# Editing a nanobody against a Rieske domain-containing protein

The target is a Rieske domain-containing protein from Alphaproteobacteria.

Target sequence: MSDTAADGGWVPTLPVEEIDSEFPSMVTADGVEMVLCRSDGGFFALGNICSHAYARLSDGHTEGNQVFCPIHMGSFDIRTGEAIASPCYEPIATYPTRVDGGIVFVCPVANPPKS

Starting nanobody, numbered sequentially along the chain: QVQLQESGGGLVQAGGSLRLSCAKSGRTDSILSSGWFRQAPGKEREFVAAIERFYGETNYADSVKGRFTILRDKGMNTAYLQMNSLEPEDTAVYYCAAAVYLEARGKGKIFWGQGTQVTVSS

Predicted complex (target, then binder):
Amino acid sequence: MSDTAADGGWVPTLPVEEIDSEFPSMVTADGVEMVLCRSDGGFFALGNICSHAYARLSDGHTEGNQVFCPIHMGSFDIRTGEAIASPCYEPIATYPTRVDGGIVFVCPVANPPKS
Amino acid sequence: QVQLQESGGGLVQAGGSLRLSCAKSGRTDSILSSGWFRQAPGKEREFVAAIERFYGETNYADSVKGRFTILRDKGMNTAYLQMNSLEPEDTAVYYCAAAVYLEARGKGKIFWGQGTQVTVSS
């Protein structure tokens, strides 16, 4: 109980092999819809709804450390959730990830905002 | 699948204006939005402006708001960037971009042009 790393605990999502480095995946953990991105051998979970346009980021693609909205060309840094391509977009939440047994786990409690 | 060709770059004095054009060819009916990015020497490519297909909604980087205007034709075959009140800090290679729906993947992906140089002299 007290040693649970996050509220709701770690939720299994997808095998690492199913997560493409260019086309991210949608996952849901405890009712939280996330986009799961792969870059440089790491896995990054962010809120799936573009903060400005109500588009799903999982319908777009990643390039480098950015995930692009498929409709409005906005982008977010996959490591921090900061809006990169447009100051009109507010940052999106990021969520902890870990890999165990070839499966990516997410914690549906968002990381603290960047200071 | 979609090819992008920029034109209209060049040398201009500070305070001047320049209009960039982006001609698109190929499967242009799959274009969801058009936009412009720029890359100055030693910097990462940064967003400038975008316009989406269906409602014509526009979005601009704060650094260009009120000075730049993105325009497009109805079919998304040509996009324009009107740049007014140019500053030396606007000097960069400007890239046309298109977000294109990839039917086989069910995903949108951004395709890039070759770039056109804009140089703003003091």
């Amino acid at each position: 109980m007290s040693d649970t790393a996050a509220d709701g605990g770690w939720v299994p999502t997808l095998p690492v092999e199913e997560i493409d480095s260019e086309f991210p995946s949608m996952v849901t953990a405890d009712g939280v819809e996330m986009v799961l991105c792969r870059s440089d051998g790491g896995f990054f979970a962010l809120g799936n709804i573009c903060s400005h346009a109500y588009a799903r980021l999982s319908d777009g693609h990643t390039e480098g450390n950015q995930v692009f909205c498929p409709i409005h060309m906005g982008s977010f840094d996959i490591r921090t959730g900061e809006a990169i391509a447009s100051p009109c977009y507010e940052p999106i939440a990021t969520y902890p990830t870990r890999v165990d047994g070839g499966i990516v786990f997410v914690c549906p409690v968002a990381n603290p905002p960047k200071s | 699948q979609v090819q992008l060709q920029e034109s209209g770059g060049g040398l201009v004095q500070a305070g001047g204006s320049l209009r960039l054009s982006c001609a698109k060819s190929g499967r242009t009916d799959s274009i969801l939005s058009s936009g412009w990015f720029r890359q100055a020497p030693g910097k990462e490519r940064e967003f400038v402006a975008a316009i989406e297909r269906f409602y014509g909604e526009t979005n601009y980087a704060d650094s260009v708001k009120g000075r730049f205007t993105i325009l497009r034709d109805k079919g998304m075959n040509t996009a324009y960037l009107q740049m007014n009140s140019l500053e030396p800090e606007d000097t960069a290679v400007y890239y046309c971009a298109a977000a294109v729906y990839l039917e086989a993947r069910g995903k949108g992906k951004i395709f890039w042009g070759q770039g056109t140089q804009v140089t703003v002299s003091s």

All structures and binding effects here are computed, not measured, and may be mistaken.

## A99S

When A99S is introduced into the starting nanobody, predicted binding improves. In CDR3, A99 rests against the target's M73. Serine keeps that contact and adds a hydrogen bond to the backbone of target P70, probably helping by supplying a polar group with little extra bulk. This mutant becomes the parent sequence, the base for further edits.

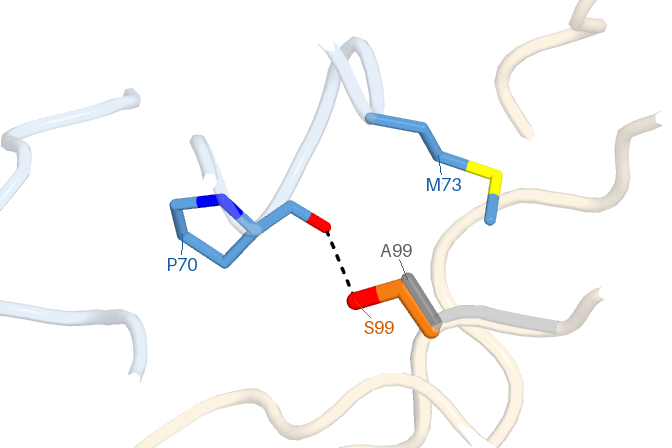
A99S near target P70 and M73, with the old side chain gray, the new one orange and target residues blue. Only one of the repeated predictions is pictured each time, with dashes for its possible hydrogen bonds; the text goes by what most predictions agree on, which may be fewer bonds.

## Y55R and A104S

Engineered into the parent sequence, Y55R and A104S leave predicted binding about the same. Neither position 55 in CDR2 nor 104 in CDR3 holds a steady contact with the target, before or after, which may explain the tolerance. Neither edit is kept.

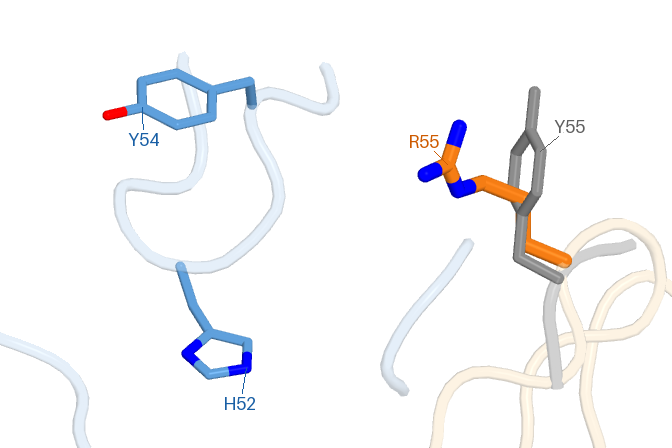
Y55R, shown with target H52 and Y54.

## N59W and R105V

If N59W and R105V are introduced, the predicted verdict is improvement. In CDR2, N59 only grazes target P87 and C88, whereas tryptophan's broad ring lies against target H52, I71, H72 and P87. In CDR3, valine meets target F23 just as arginine does. The new contacts point toward tryptophan, but this pair cannot separate the two contributions. Both edits join the parent sequence.

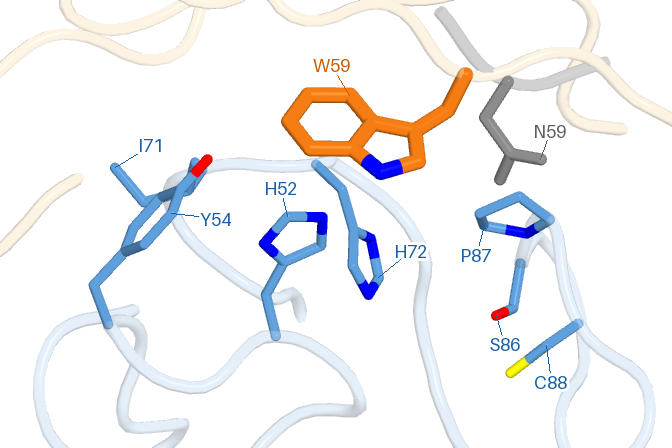
N59W among target H52, I71, H72 and P87.

## G35P

When G35P enters the parent sequence, modelled binding declines sharply. In CDR1, proline presses on target M73, which glycine only brushes. However, binder S33 and F37 lose M73, and binder W59 loses target I71. Proline's rigid ring and missing backbone NH may distort the surrounding strand. Glycine stays.

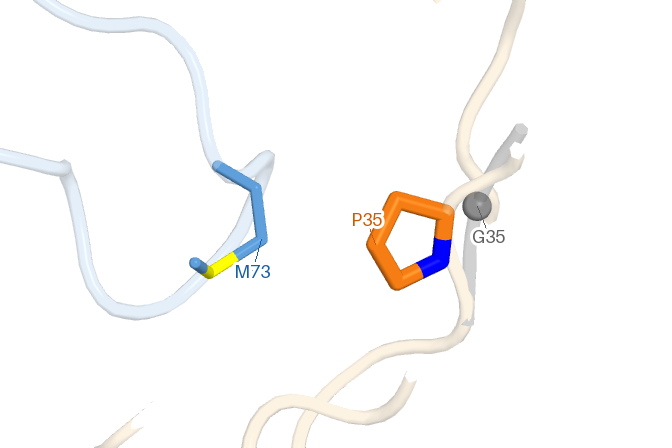
G35P beside target M73.

## V105K and I110P

Built into the parent sequence, the CDR3 edits V105K and I110P loosen predicted binding. Position 105 still touches target F23, and 110 still touches target H61, F68 and M73. Contacts shift elsewhere: binder W59 loses target H52, for example, while binder A50 gains target H72. Proline could strain the backbone, but the contacts give no clear cause. Both edits are dropped.

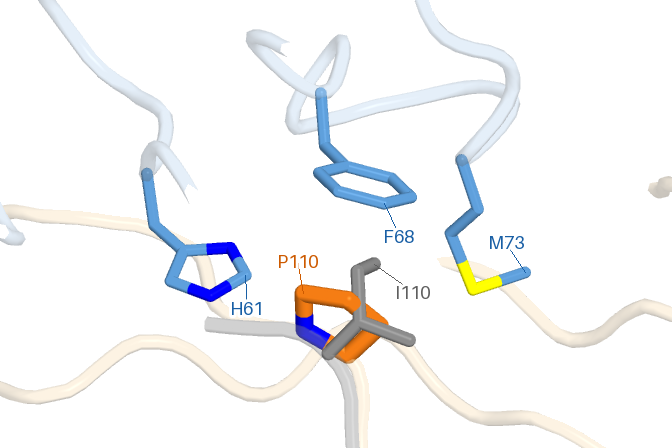
I110P with target H61, F68 and M73.

## L102A and K107L

If L102A and K107L are made, the computed verdict is severe impairment. Shortening L102 removes its contact with target F23. Also in CDR3, leucine at 107 still lies against target F23 and D59, but cannot make lysine's hydrogen bonds to the target backbone at P24 and S58. Either loss could matter, and the parent sequence stands.

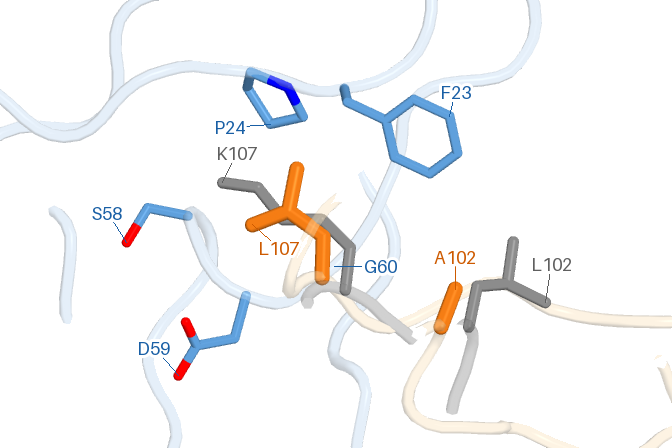
K107L and L102A with target F23, P24, S58 and D59.

## W59N and S99Q

When W59N and S99Q are introduced, predicted binding declines. Asparagine hydrogen-bonds to target H72 and touches P87, but covers less of the target than tryptophan. Glutamine at 99 bonds to the backbone of target C69 instead of P70. The new bonds apparently do not repay what is lost, and the mutant is set aside.

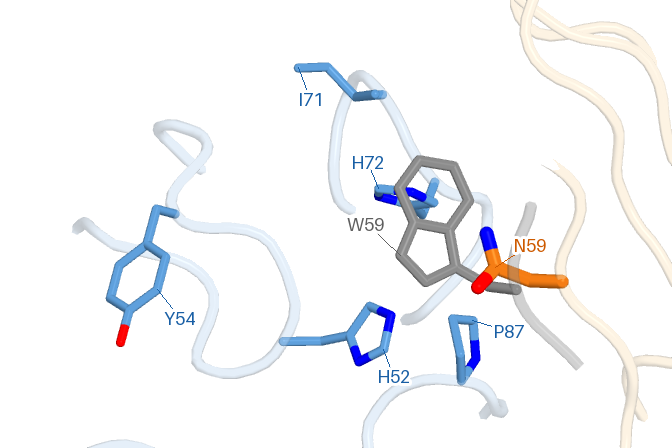
W59N near target H52, I71, H72 and P87.

## L32K and W59R

Engineered into the parent sequence, L32K and W59R weaken modelled binding. Position 32 in CDR1 only skims the target with either side chain. Arginine at 59 bonds to the backbone of target H72 and reaches target Y89, giving up tryptophan's packing against H52, I71 and P87. This ring-rich patch may prefer a broad aromatic partner, though L32K could share the blame. Neither edit is retained.

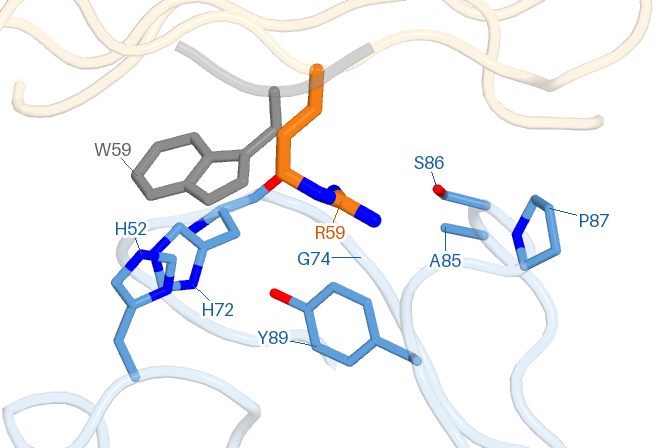
W59R with target H52, H72, P87 and Y89.

## G35L and K109Q

If G35L and K109Q go in, the prediction is a large loss of binding. This mutant yields no reliable bound structure, so its contacts are unknown. In the parent sequence, G35 sits close to target M73, and K109 in CDR3 forms a salt bridge with target E22. Leucine might crowd the first site, while neutral glutamine cannot supply the charge at the second. Both are discarded.

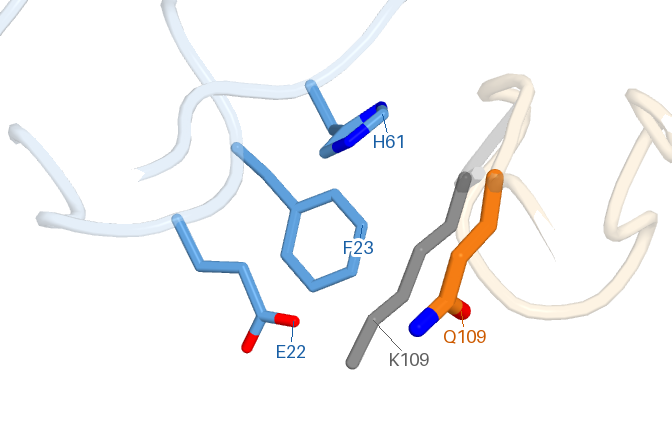
K109Q, drawn with target E22, F23 and H61.

## W59L and K107T

When W59L and K107T are introduced, computed binding falls steeply. Leucine touches target S86 and Y89 instead of the patch that tryptophan covers. Threonine keeps target D59 but loses F23 and both of lysine's hydrogen bonds to the target backbone. Both replacements may simply lack the reach, and neither carries forward.

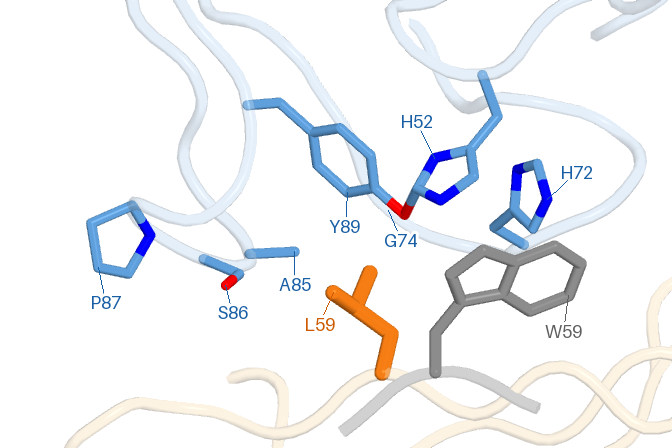
W59L with target H72, S86, P87 and Y89.

## S99E and V105P

Placed in the parent sequence, S99E and V105P greatly loosen predicted binding. Glutamate still touches target P70, but loses the hydrogen bond to its backbone and the contact with target M73. Unlike a hydroxyl, a charged carboxylate cannot donate a hydrogen bond. Proline at 105 retains target F23, although it may constrain CDR3. The parent sequence is unchanged.

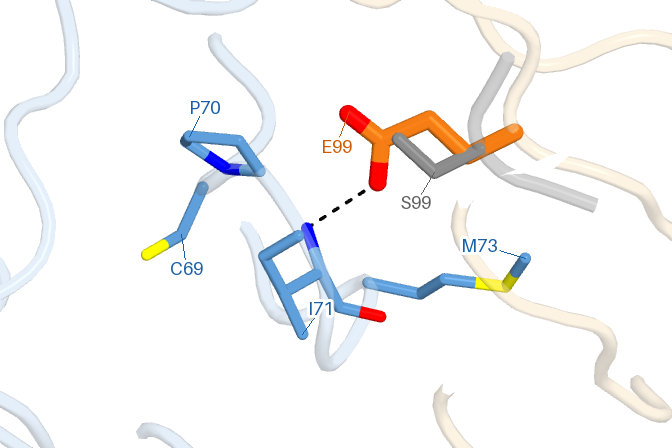
S99E beside target C69, P70, I71 and M73.

## A97G and S99W

If A97G and S99W are introduced, the expected result is much weaker binding. Position 97 in CDR3 has only a glancing contact with target M73 either way. Tryptophan at 99 meets target P70 and M73 without serine's hydrogen bond. Its bulk may fit poorly, and glycine may make the loop's base more flexible. Both edits are left behind.

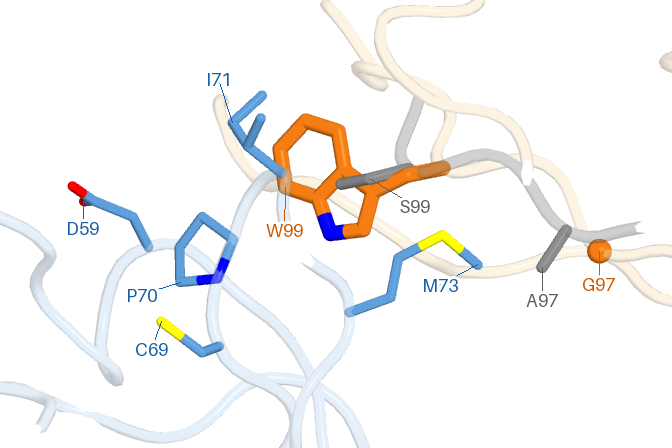
S99W and A97G near target P70 and M73.

## E52Q and K107Y

When E52Q and K107Y enter the parent sequence, predicted binding drops sharply. In CDR2, position 52 touches target I71 as either residue. Tyrosine at 107 lies against target F23, S58 and D59 and bonds to the P24 backbone, but the bond to S58 disappears. So does a positive charge beside the acidic target D59, which may add to the cost. Neither edit stays.

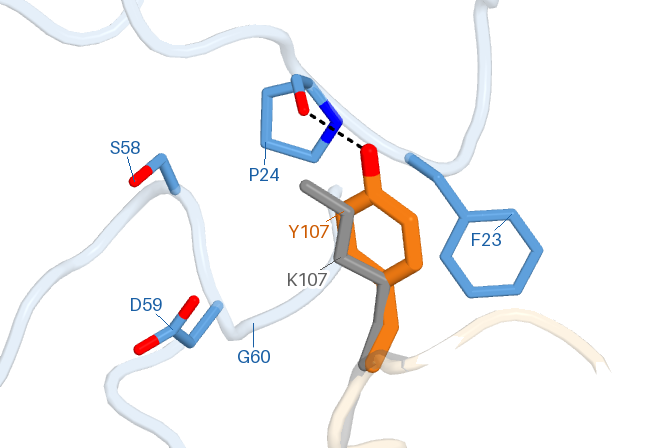
K107Y among target F23, P24, S58 and D59.

## K107Y and G108V

Engineered in together, K107Y and G108V greatly weaken modelled binding. Tyrosine again bonds to target P24 but not S58. In CDR3, G108 forms backbone-to-backbone hydrogen bonds with target D59 and H61; valine keeps only the first, while adding contact with target P70. Every mutant that replaces K107 fares badly, suggesting that lysine matters, though it is never changed alone. This pair is dropped.

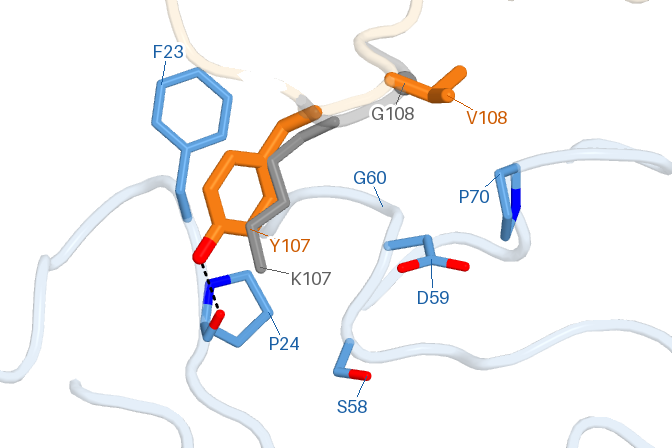
K107Y and G108V with target P24, S58, D59 and P70.

## I31L and I110V

If I31L and I110V are introduced, the computed verdict is improvement. Position 31 in CDR1 has no lasting target contact in either form. Valine at 110 preserves isoleucine's contacts with target H61, F68 and M73, and its backbone gains a hydrogen bond to H61. The smaller side chain may let the strand settle closer, though I31L could also contribute. Binder W112 loses its hydrogen bond to target E63, but both edits join the parent sequence.

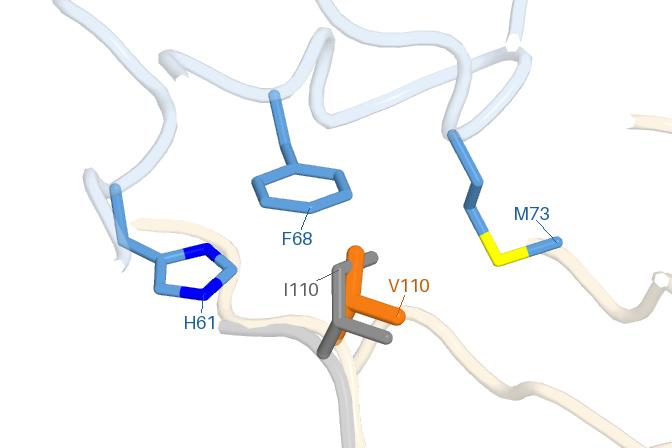
I110V against target H61, F68 and M73.

## S99L

When S99L is introduced, predicted binding declines steeply. Leucine touches target P70, I71 and M73, but forfeits the hydrogen bond to the P70 backbone. Together with A99S, this single edit is the clearest sign that the site favors a small hydrogen-bond donor over extra hydrophobic bulk. Serine stays.

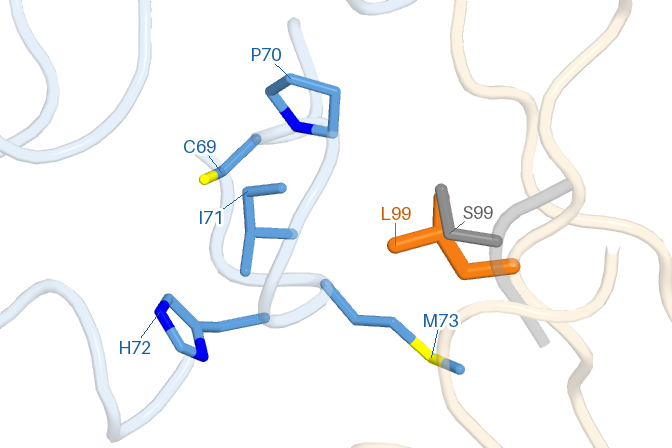
S99L beside target P70, I71 and M73.

## A50L and L102E

Built into the parent sequence, A50L and L102E severely loosen computed binding. In CDR2, leucine at 50 keeps target H72 and adds M73, but binder W59 loses target I71 and P87, possibly through crowding. Glutamate at 102 gives up leucine's hydrophobic contact with target F23. Neither edit is kept.

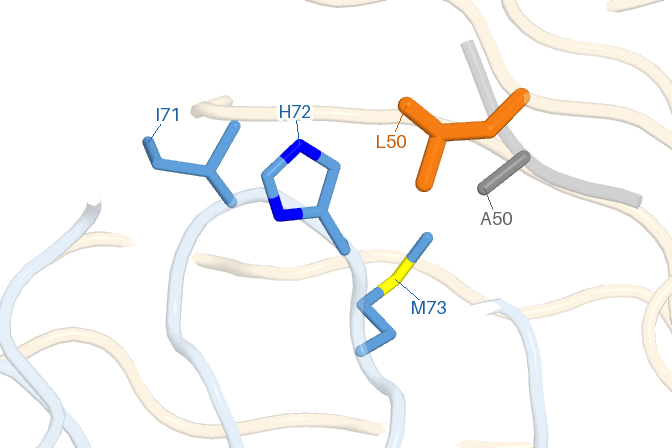
A50L near target I71, H72 and M73.

## S34F

If S34F is introduced, the predicted verdict is essentially no change. This CDR1 position makes only marginal contact with target M73 as serine or phenylalanine, so the ring appears to add nothing to the interface. The parent sequence keeps serine.

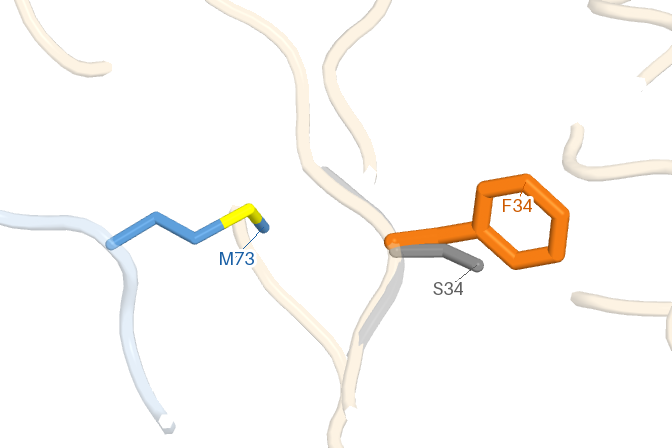
S34F with target M73.

## The final design

The best design carries I31L, N59W, A99S, R105V and I110V. It is predicted to bind far better than the starting nanobody, with a confidently modelled interface.

Final sequence: QVQLQESGGGLVQAGGSLRLSCAKSGRTDSLLSSGWFRQAPGKEREFVAAIERFYGETWYADSVKGRFTILRDKGMNTAYLQMNSLEPEDTAVYYCAASVYLEAVGKGKVFWGQGTQVTVSS

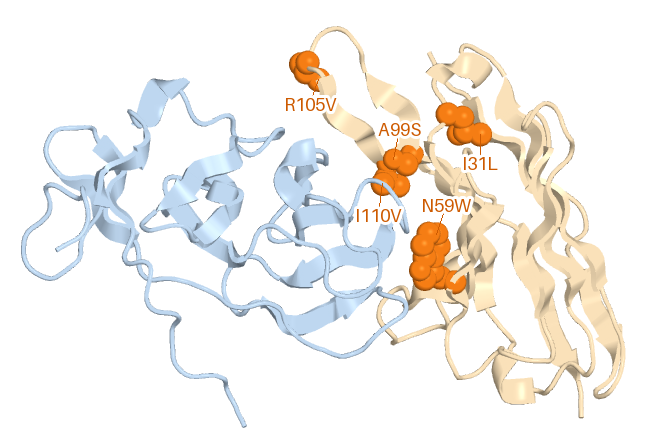
The final complex, with the target pale blue, the binder pale orange and side chains that differ from the start as orange spheres.

## What this target wants from a binder

The predictions favor a small hydrogen-bond donor, serine, at binder position 99 to meet the target's P70 backbone. At 59 they favor a broad aromatic, tryptophan, across target H52, I71, H72 and P87.

Along CDR3, they favor K107 bonding to the target backbone at P24 and S58, G108 pairing with the backbone of target D59, and a positive K109 beside target E22. A compact hydrophobic V110 suits target H61, F68 and M73, while binder L102 and V105 cover target F23. Apart from position 99, these preferences rest on paired edits and are less certain.

The predictions argue against bulk at 99, replacing G35, W59 or K107, and probably enlarging A50 or removing the leucine at 102. Extra contact alone is a poor guide: several mutants touch more target residues at the edited site, yet lose a hydrogen bond or neighboring contacts and are predicted to bind much more weakly.